# Substitutions in a minibinder against arsenate reductase

The target is arsenate reductase from a Methylococcaceae bacterium.

Target sequence: MMITIYGLTNCDTVKKARLWFDERQLEYKFHDIRSGGLTLETLKQFSARLDDWQILLNRKGMTWRKLSPEQQKCCTKIETALPLIAQNRTLMKRPVIDNGVVLLVGFDTRMYEKHLL

Starting binder sequence: DLEFAFLMIEELYEVAKNKPNKRERALKKIKEMKRLIAKYANGLLTEKEKEASYDFMEDAFDDFMEEVDDDDDDDD

Predicted complex (target, then binder):
């Protein structure tokens, strides 16, 4: 079973997740979303596996604040939100961890312990 | 754009002031951003490098702000 961590290397949450894996000698593949690594197809797959796709959306950063009111309204519907996230990758929360069975969003060691150990 | 970089720094100072458990990390990010801004201002970067430096700062800022615990002040 291959675990994949999606994120950006300069993000503290991603660094903490990778350290959590390394300390436990858990193997994983890192998927850098910077250089075309976050496609609309990938986002559709993520959203289909979550009870609420909106948990993917980071509304606390500068990227969200720079969106126009119309663009922010696009994030109320999945059909218009996912393309916007694909164009603005830092709208997606990090890390996203995929163990082939579950998809975990954000750095949360309780969820990691529950699902990855 | 440097205007947004300065806004990010101001927000990081507010985090450092108001959230002691995030203070050290916020101050570290401010220091890193000031170093990038200095290179920007001193003409040491091409236009493509300026864009990459800004994206780098924004990437790290957005990640940090998502991780910062929401206090119970949800007013704007």
């Amino acid at each position: 079973m291959m675990i994949t961590i999606y994120g950006l290397t300069n993000c503290d949450t991603v660094k903490k997740a990778r350290l959590w894996f390394d300390e436990r000698q858990l193997e994983y593949k890192f998927h850098d979303i910077r250089s075309g690594g976050l496609t609309l197809e990938t986002l559709k797959q993520f959203s289909a596996r979550l009870d609420d796709w909106q948990i993917l959306l980071n509304r606390k950063g500068m990227t969200w604040r720079k969106l126009s009111p119309e663009q922010q309204k696009c994030c109320t519907k999945i059909e218009t939100a996912l393309p916007l996230i694909a164009q603005n990758r830092t709208l997606m929360k990090r890390p996203v961890i995929d163990n082939g069975v579950v998809l975990l969003v954000g750095f949360d060691t309780r969820m990691y312990e529950k699902h990855l150990l | 754009d440097l205007e947004f970089a300065f806004l990010m720094i101001e927000e990081l100072y507010e985090v450092a002031k108001n959230k002691p458990n995030k203070r050290e990390r916020a101050l570290k990010k401010i220091k890193e951003m000031k170093r990038l801004i200095a290179k920007y201002a001193n003409g040491l970067l091409t236009e493509k490098e300026k864009e990459a430096s800004y994206d780098f700062m924004e990437d790290a800022f957005d990640d940090f702000m998502e991780e910062v615990d929401d206090d119970d002040d949800d007013d704007d």

All structures and effects on binding described here come from computation, not from experiment.

## Contacts near target N10, D12 and K93

The starting binder serves as the working design, against which a variant carrying A60L and F64Y is compared. In binder helix 3, A60 only grazes target N10, and F64 has no stable partner on the target. The pair is predicted to be harmful and is not kept. The variant cannot be placed reliably on the target. Both side chains grow, so crowding is possible, but the contacts do not reveal the cause.

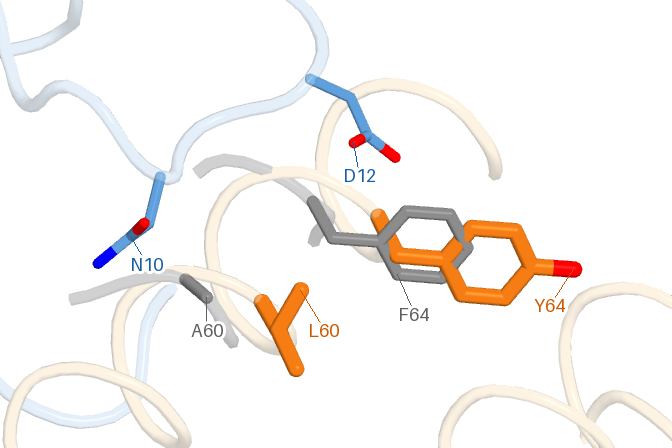
A60L and F64Y near target N10 and D12, with old side chains in gray, new ones in orange and target residues in blue. The close-ups each come from a single predicted structure, whose polar contacts are dashed; the text counts only contacts that most of the models share.

K29L replaces a lysine in binder helix 2 that forms a salt bridge with target D12. This variant is predicted to bind worse and is set aside. No dependable pose emerges. Leucine cannot pair with a carboxylate, which suggests that the positive charge helps to position helix 2.

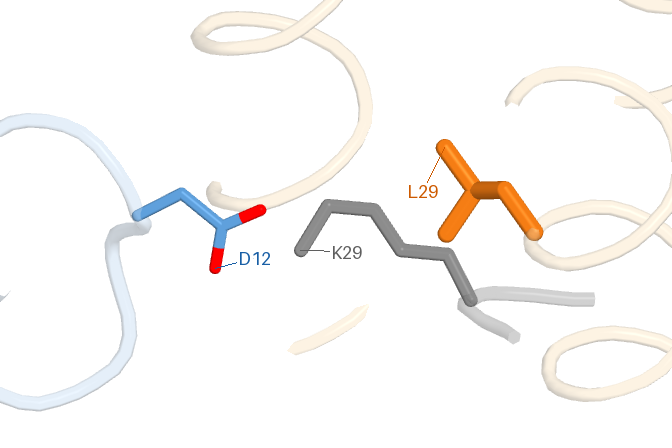
K29L beside target D12.

Binder E66, in helix 3, lies against target N58 and K93 and forms a salt bridge with the latter. Its substitution, E66Q, is predicted to be beneficial and enters the working design. Glutamine keeps the packing without the salt bridge. Elsewhere, binder D55 gains packing and a salt bridge with target R34, and binder E58 settles against target M62. Binder D59 loses its salt bridge to target R89, and binder D62 its hydrogen bond to target T90. Removing a charge from this very acidic helix may let it seat more favorably.

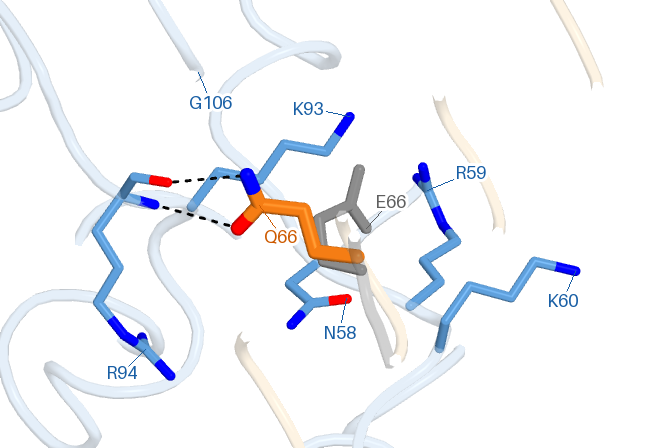
E66Q among target N58, R59, K60, K93, R94 and G106.

The next variant combines E11K, D63Y and E67Q. Binder E11, in helix 1, pairs with target R65. Binder D63 packs against target C11 and T13 and hydrogen bonds to the backbone of target D12 and T13 and to the T13 side chain, while binder E67 touches target T13 and pairs with target K16. The combination is predicted to be strongly deleterious and is discarded. Its binding mode is uncertain. Placing lysine opposite arginine, tyrosine in a tight polar site, or a neutral amide opposite lysine could each contribute.

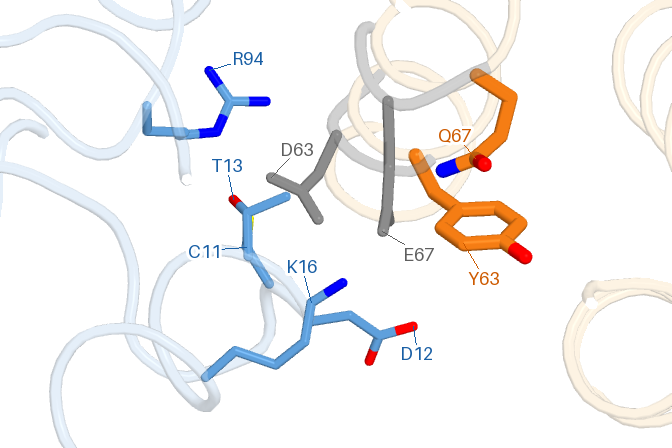
D63Y and E67Q, laid onto the earlier design's pose, with target C11, D12, T13, K16 and R94.

## The surface around target M62 and its flanking contacts

E11S and E58H remove the binder carboxylates that pair with target R65 and K66, respectively; E58 also packs against target M62. Together they are predicted to be harmful, leaving the working design unchanged. Serine hydrogen bonds to R65 and histidine still touches M62, but both salt bridges disappear, as does the backbone hydrogen bond between binder F56 and target N10. This basic patch probably prefers acidic partners.

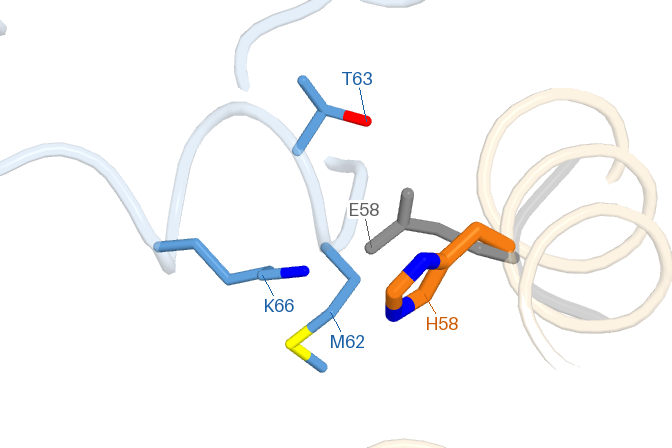
E58H beside target M62, T63 and K66.

K29M returns to the binder lysine that pairs with target D12. The variant is predicted to bind worse and is not retained. Methionine makes no lasting contact with the target. Since it approximates the length and flexibility of lysine, the missing charge is the likely cost, as with leucine.

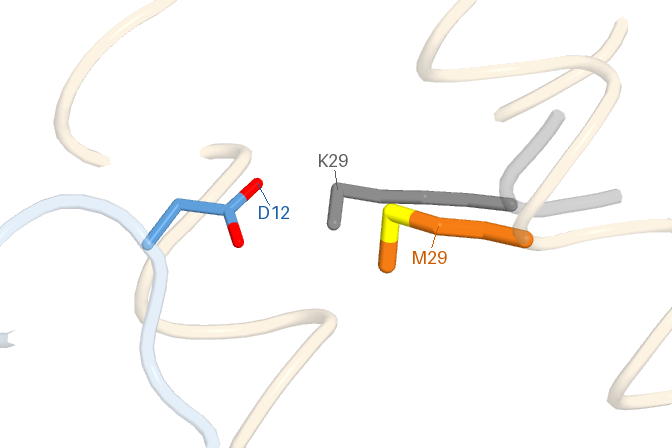
K29M beside target D12.

Binder M8, in helix 1, rests on target M62, while binder F56, in helix 3, packs against target N10 and shares a backbone hydrogen bond with it. Substituting both, as M8I and F56H, is predicted to be deleterious, and neither is kept. Isoleucine still reaches M62. Histidine preserves the hydrogen bond but loses the packing, so the smaller, more polar ring may cover N10 less well, although M8I could share the cost.

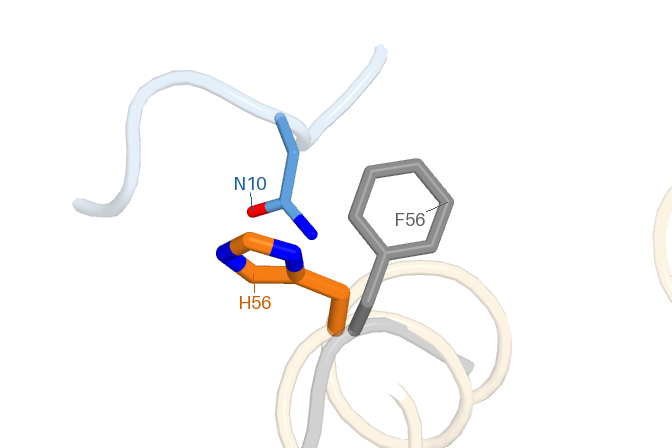
F56H beside target N10.

E58P introduces proline into binder helix 3, where the glutamate packs against target M62 and pairs with target K66. It is predicted to be very harmful and is dropped. The model finds no convincing placement. Besides removing the charge, proline lacks the amide hydrogen needed for helical hydrogen bonding and probably distorts the helix that carries most of the interface.

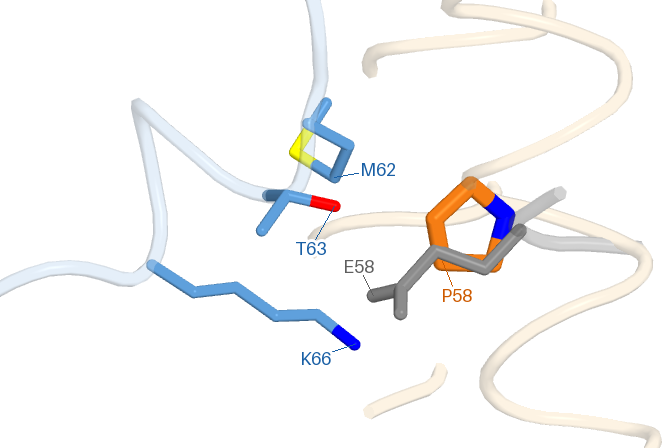
E58P near target M62, T63 and K66.

## Contacts near target R34 and K60

M8F, D55W and D69Y install aromatic side chains together. Binder M8 touches target M62, while binder D55 and D69 pack against and form salt bridges with target R34 and K60, respectively. This variant is predicted to bind far worse, so the working design stands. No reliable complex is obtained. The rings may be too bulky for these sites, but their individual effects cannot be separated.

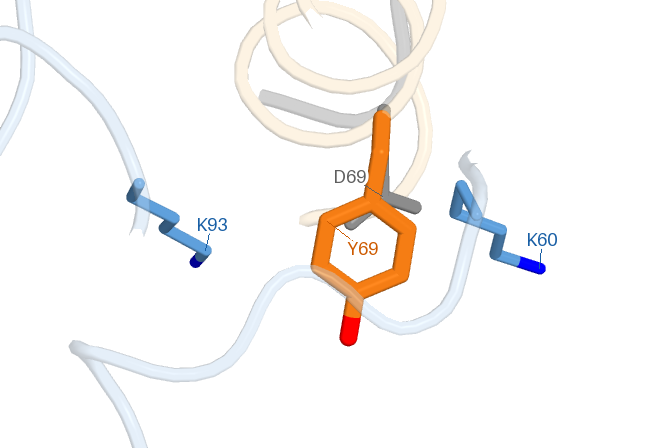
D69Y near target K60 and K93.

K29D reverses the binder charge facing target D12, and the accompanying M65F alters a helix 3 residue that packs against target K60. The pair is predicted to be deleterious and is not adopted. Aspartate makes no steady target contact, whereas phenylalanine still meets K60. Binder F61 gains packing with target R65, and binder R25 is no longer close to the like charge of target K16, but backbone hydrogen bonds from binder F56 to target N10 and binder D59 to target R94 are lost. The result fits a need for positive charge at position 29, while leaving the effect of M65F unresolved.

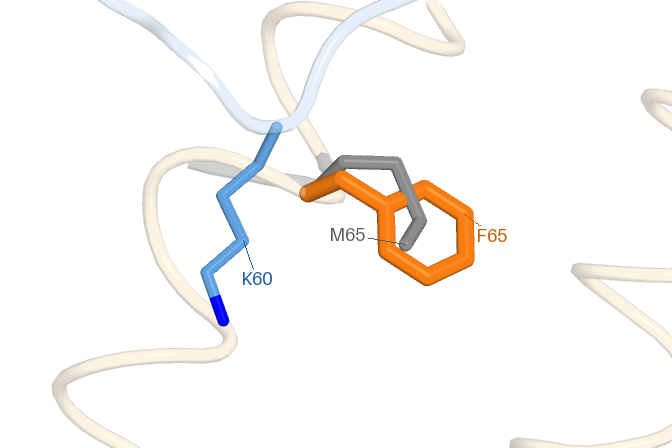
M65F beside target K60.

D55N and D69A neutralize the binder aspartates that pack against and pair with target R34 and K60. The variant is predicted to bind better and becomes the working design. Both salt bridges go, yet asparagine still packs against R34 and alanine against K60. The contacts alone do not explain the gain. Less repulsion within acidic helix 3, or alanine's preference for helices, may outweigh the lost ion pairs. Those ion pairs now seem an unlikely explanation for the aromatic variant's poor result.

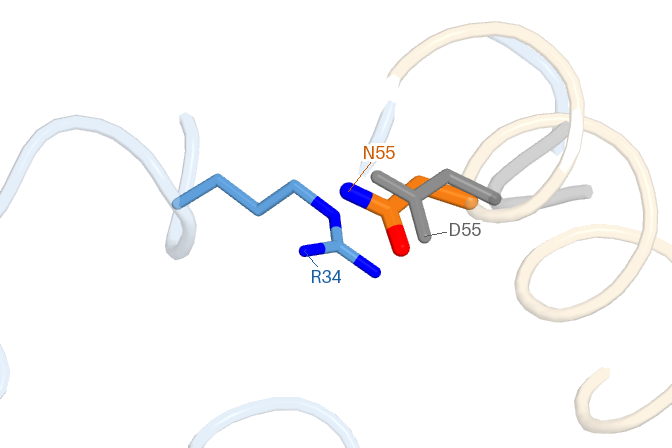
D55N beside target R34.

## Target R65 and the core of helix 3

E11D shortens the binder side chain that packs against and pairs with target R65, while Y54F removes the hydroxyl from a binder residue that now only brushes target M62 and K66. The combination is predicted to be neutral and is not carried forward. Aspartate keeps the salt bridge without the packing, phenylalanine has no stable target contact, and binder E58 loses a hydrogen bond to target T63. Charge may matter more than length at position 11.

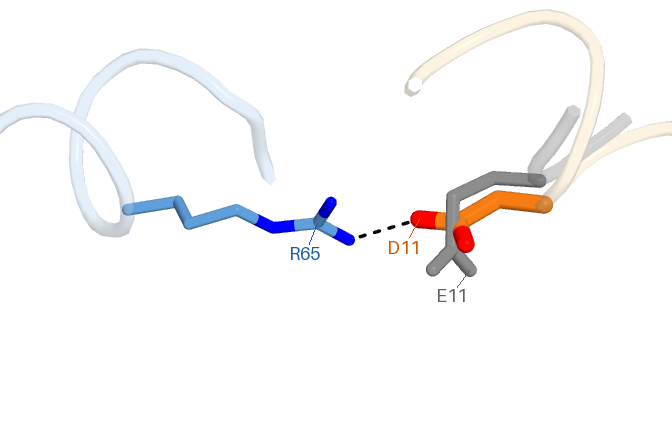
E11D beside target R65.

F56K and D63E alter the binder phenylalanine that lies on target N10 and the aspartate that binds the target segment from C11 to T13. They are predicted to be strongly harmful and are discarded. Lysine scarcely reaches N10, losing both the packing and the backbone hydrogen bond. Glutamate retains the aspartate's hydrogen bonds and adds packing with target D12, while binder E67 loses contact with target T13 and is no longer near the like charge of D12. Loss of the ring is a plausible cause, but the longer acid may also shift the helix.

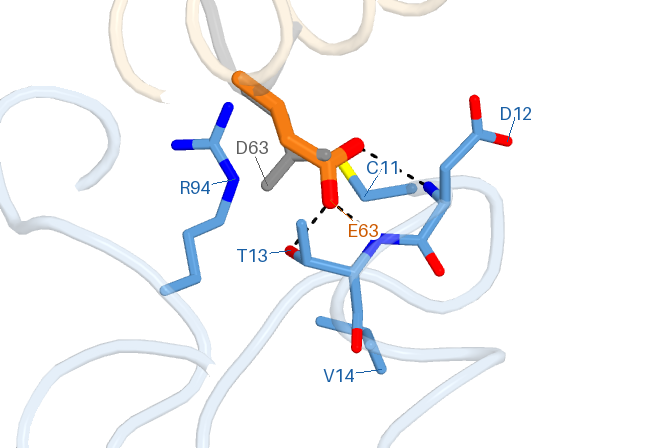
D63E with target C11, D12, T13, V14 and R94.

E11D, again shortening the partner of target R65, is now combined with Y40W and A41D, at binder helix 2 positions that have no steady target contact. This set is predicted to be helpful, and all three join the working design. D11 keeps the salt bridge, while W40 and D41 still do not engage the target. The contacts leave the gain unexplained. An effect on the binder's own fold is possible, but no single substitution can be credited.

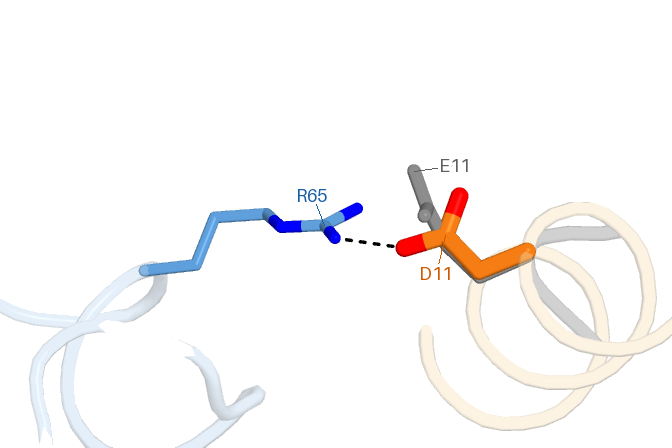
E11D facing target R65.

D11G, D59E and D62E change three acidic binder residues. D11 pairs with target R65. D59 touches target L8, pairs with target R34 and shares a backbone hydrogen bond with target R94. D62 packs against target G61 and hydrogen bonds to target N58, M62 and T63, largely through backbone groups. The variant is predicted to bind much worse and is rejected. Glycine loses R65. E59 gains contacts with target N10, R89 and T90, and E62 packs more widely, but their respective hydrogen bonds to R94 and N58 disappear. Binder Q66 now hydrogen bonds to the target R94 backbone, while binder F4 and E58 leave target M62 and binder N55 leaves target R34. The longer acids may push the helix out of position, and glycine may also weaken helix 1.

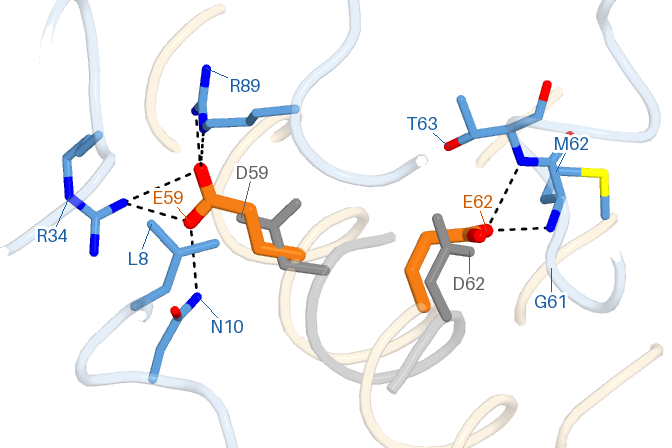
D62E and D59E with target L8, N10, R34, G61, M62, T63 and R89.

I30A and I37V trim binder helix 2 residues that lack stable target contacts, and F61Y adds a hydroxyl to the binder ring lying on target G61 and M62. The set is predicted to be deleterious, and the working design is retained. Tyrosine keeps the packing and adds a hydrogen bond to target R65, while A30 and V37 remain out of contact. The smaller side chains may loosen the binder's core, so tyrosine cannot be judged on its own.

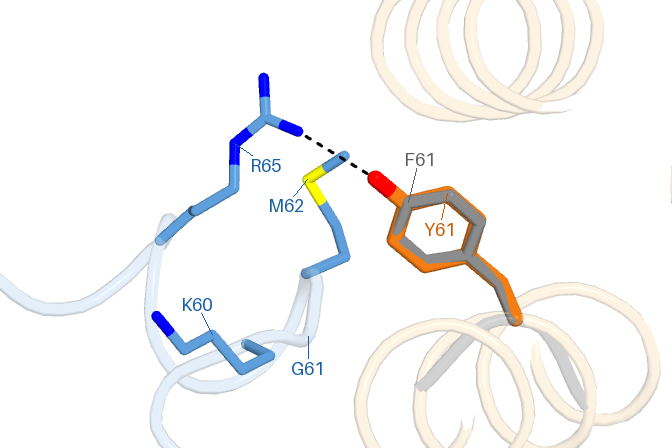
F61Y with target K60, G61, M62 and R65.

## What the predictions favor

The best design carries E11D, Y40W, A41D, D55N, E66Q and D69A. Its interface is modelled with confidence, and it is predicted to bind far better than the starting binder.

Final binder sequence: DLEFAFLMIEDLYEVAKNKPNKRERALKKIKEMKRLIAKWDNGLLTEKEKEASYNFMEDAFDDFMQEVADDDDDDD

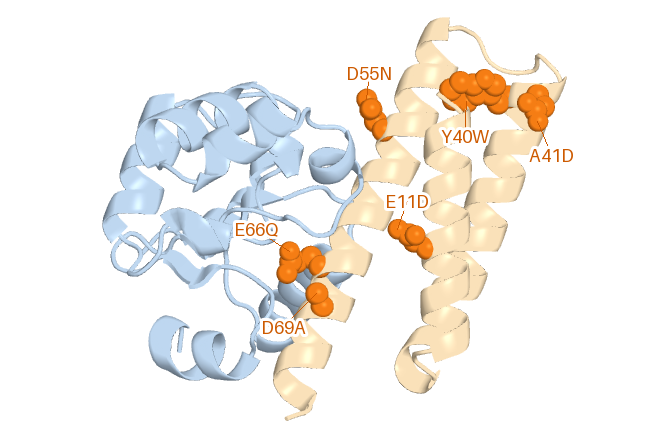
The final complex, with the target in pale blue, the binder in pale orange and side chains that differ from the start as orange spheres.

The predictions favor an intact helix 3 with short acids at binder positions 59, 62 and 63, which hydrogen bond to the target around R94, T63 and T13, respectively. Binder F56 covers target N10, while binder F4, M8 and F61 provide nonpolar packing around target M62. Complementary charges flank this core: lysine at binder position 29 for target D12, and acids at 11, 58 and 67 for target R65, K66 and K16. Apart from positions 29 and 58, these preferences rest on combined substitutions or modelled contacts alone.

Not every basic target residue needs an acidic partner. Glutamine is favored at binder position 66, as is the pairing of asparagine at 55 with alanine at 69. The predictions argue against proline at 58 and against removing the positive charge at 29. More tentatively, they disfavor lengthening the central aspartates, adding bulky rings at the edges of the interface and trimming the nonpolar residues of helix 2.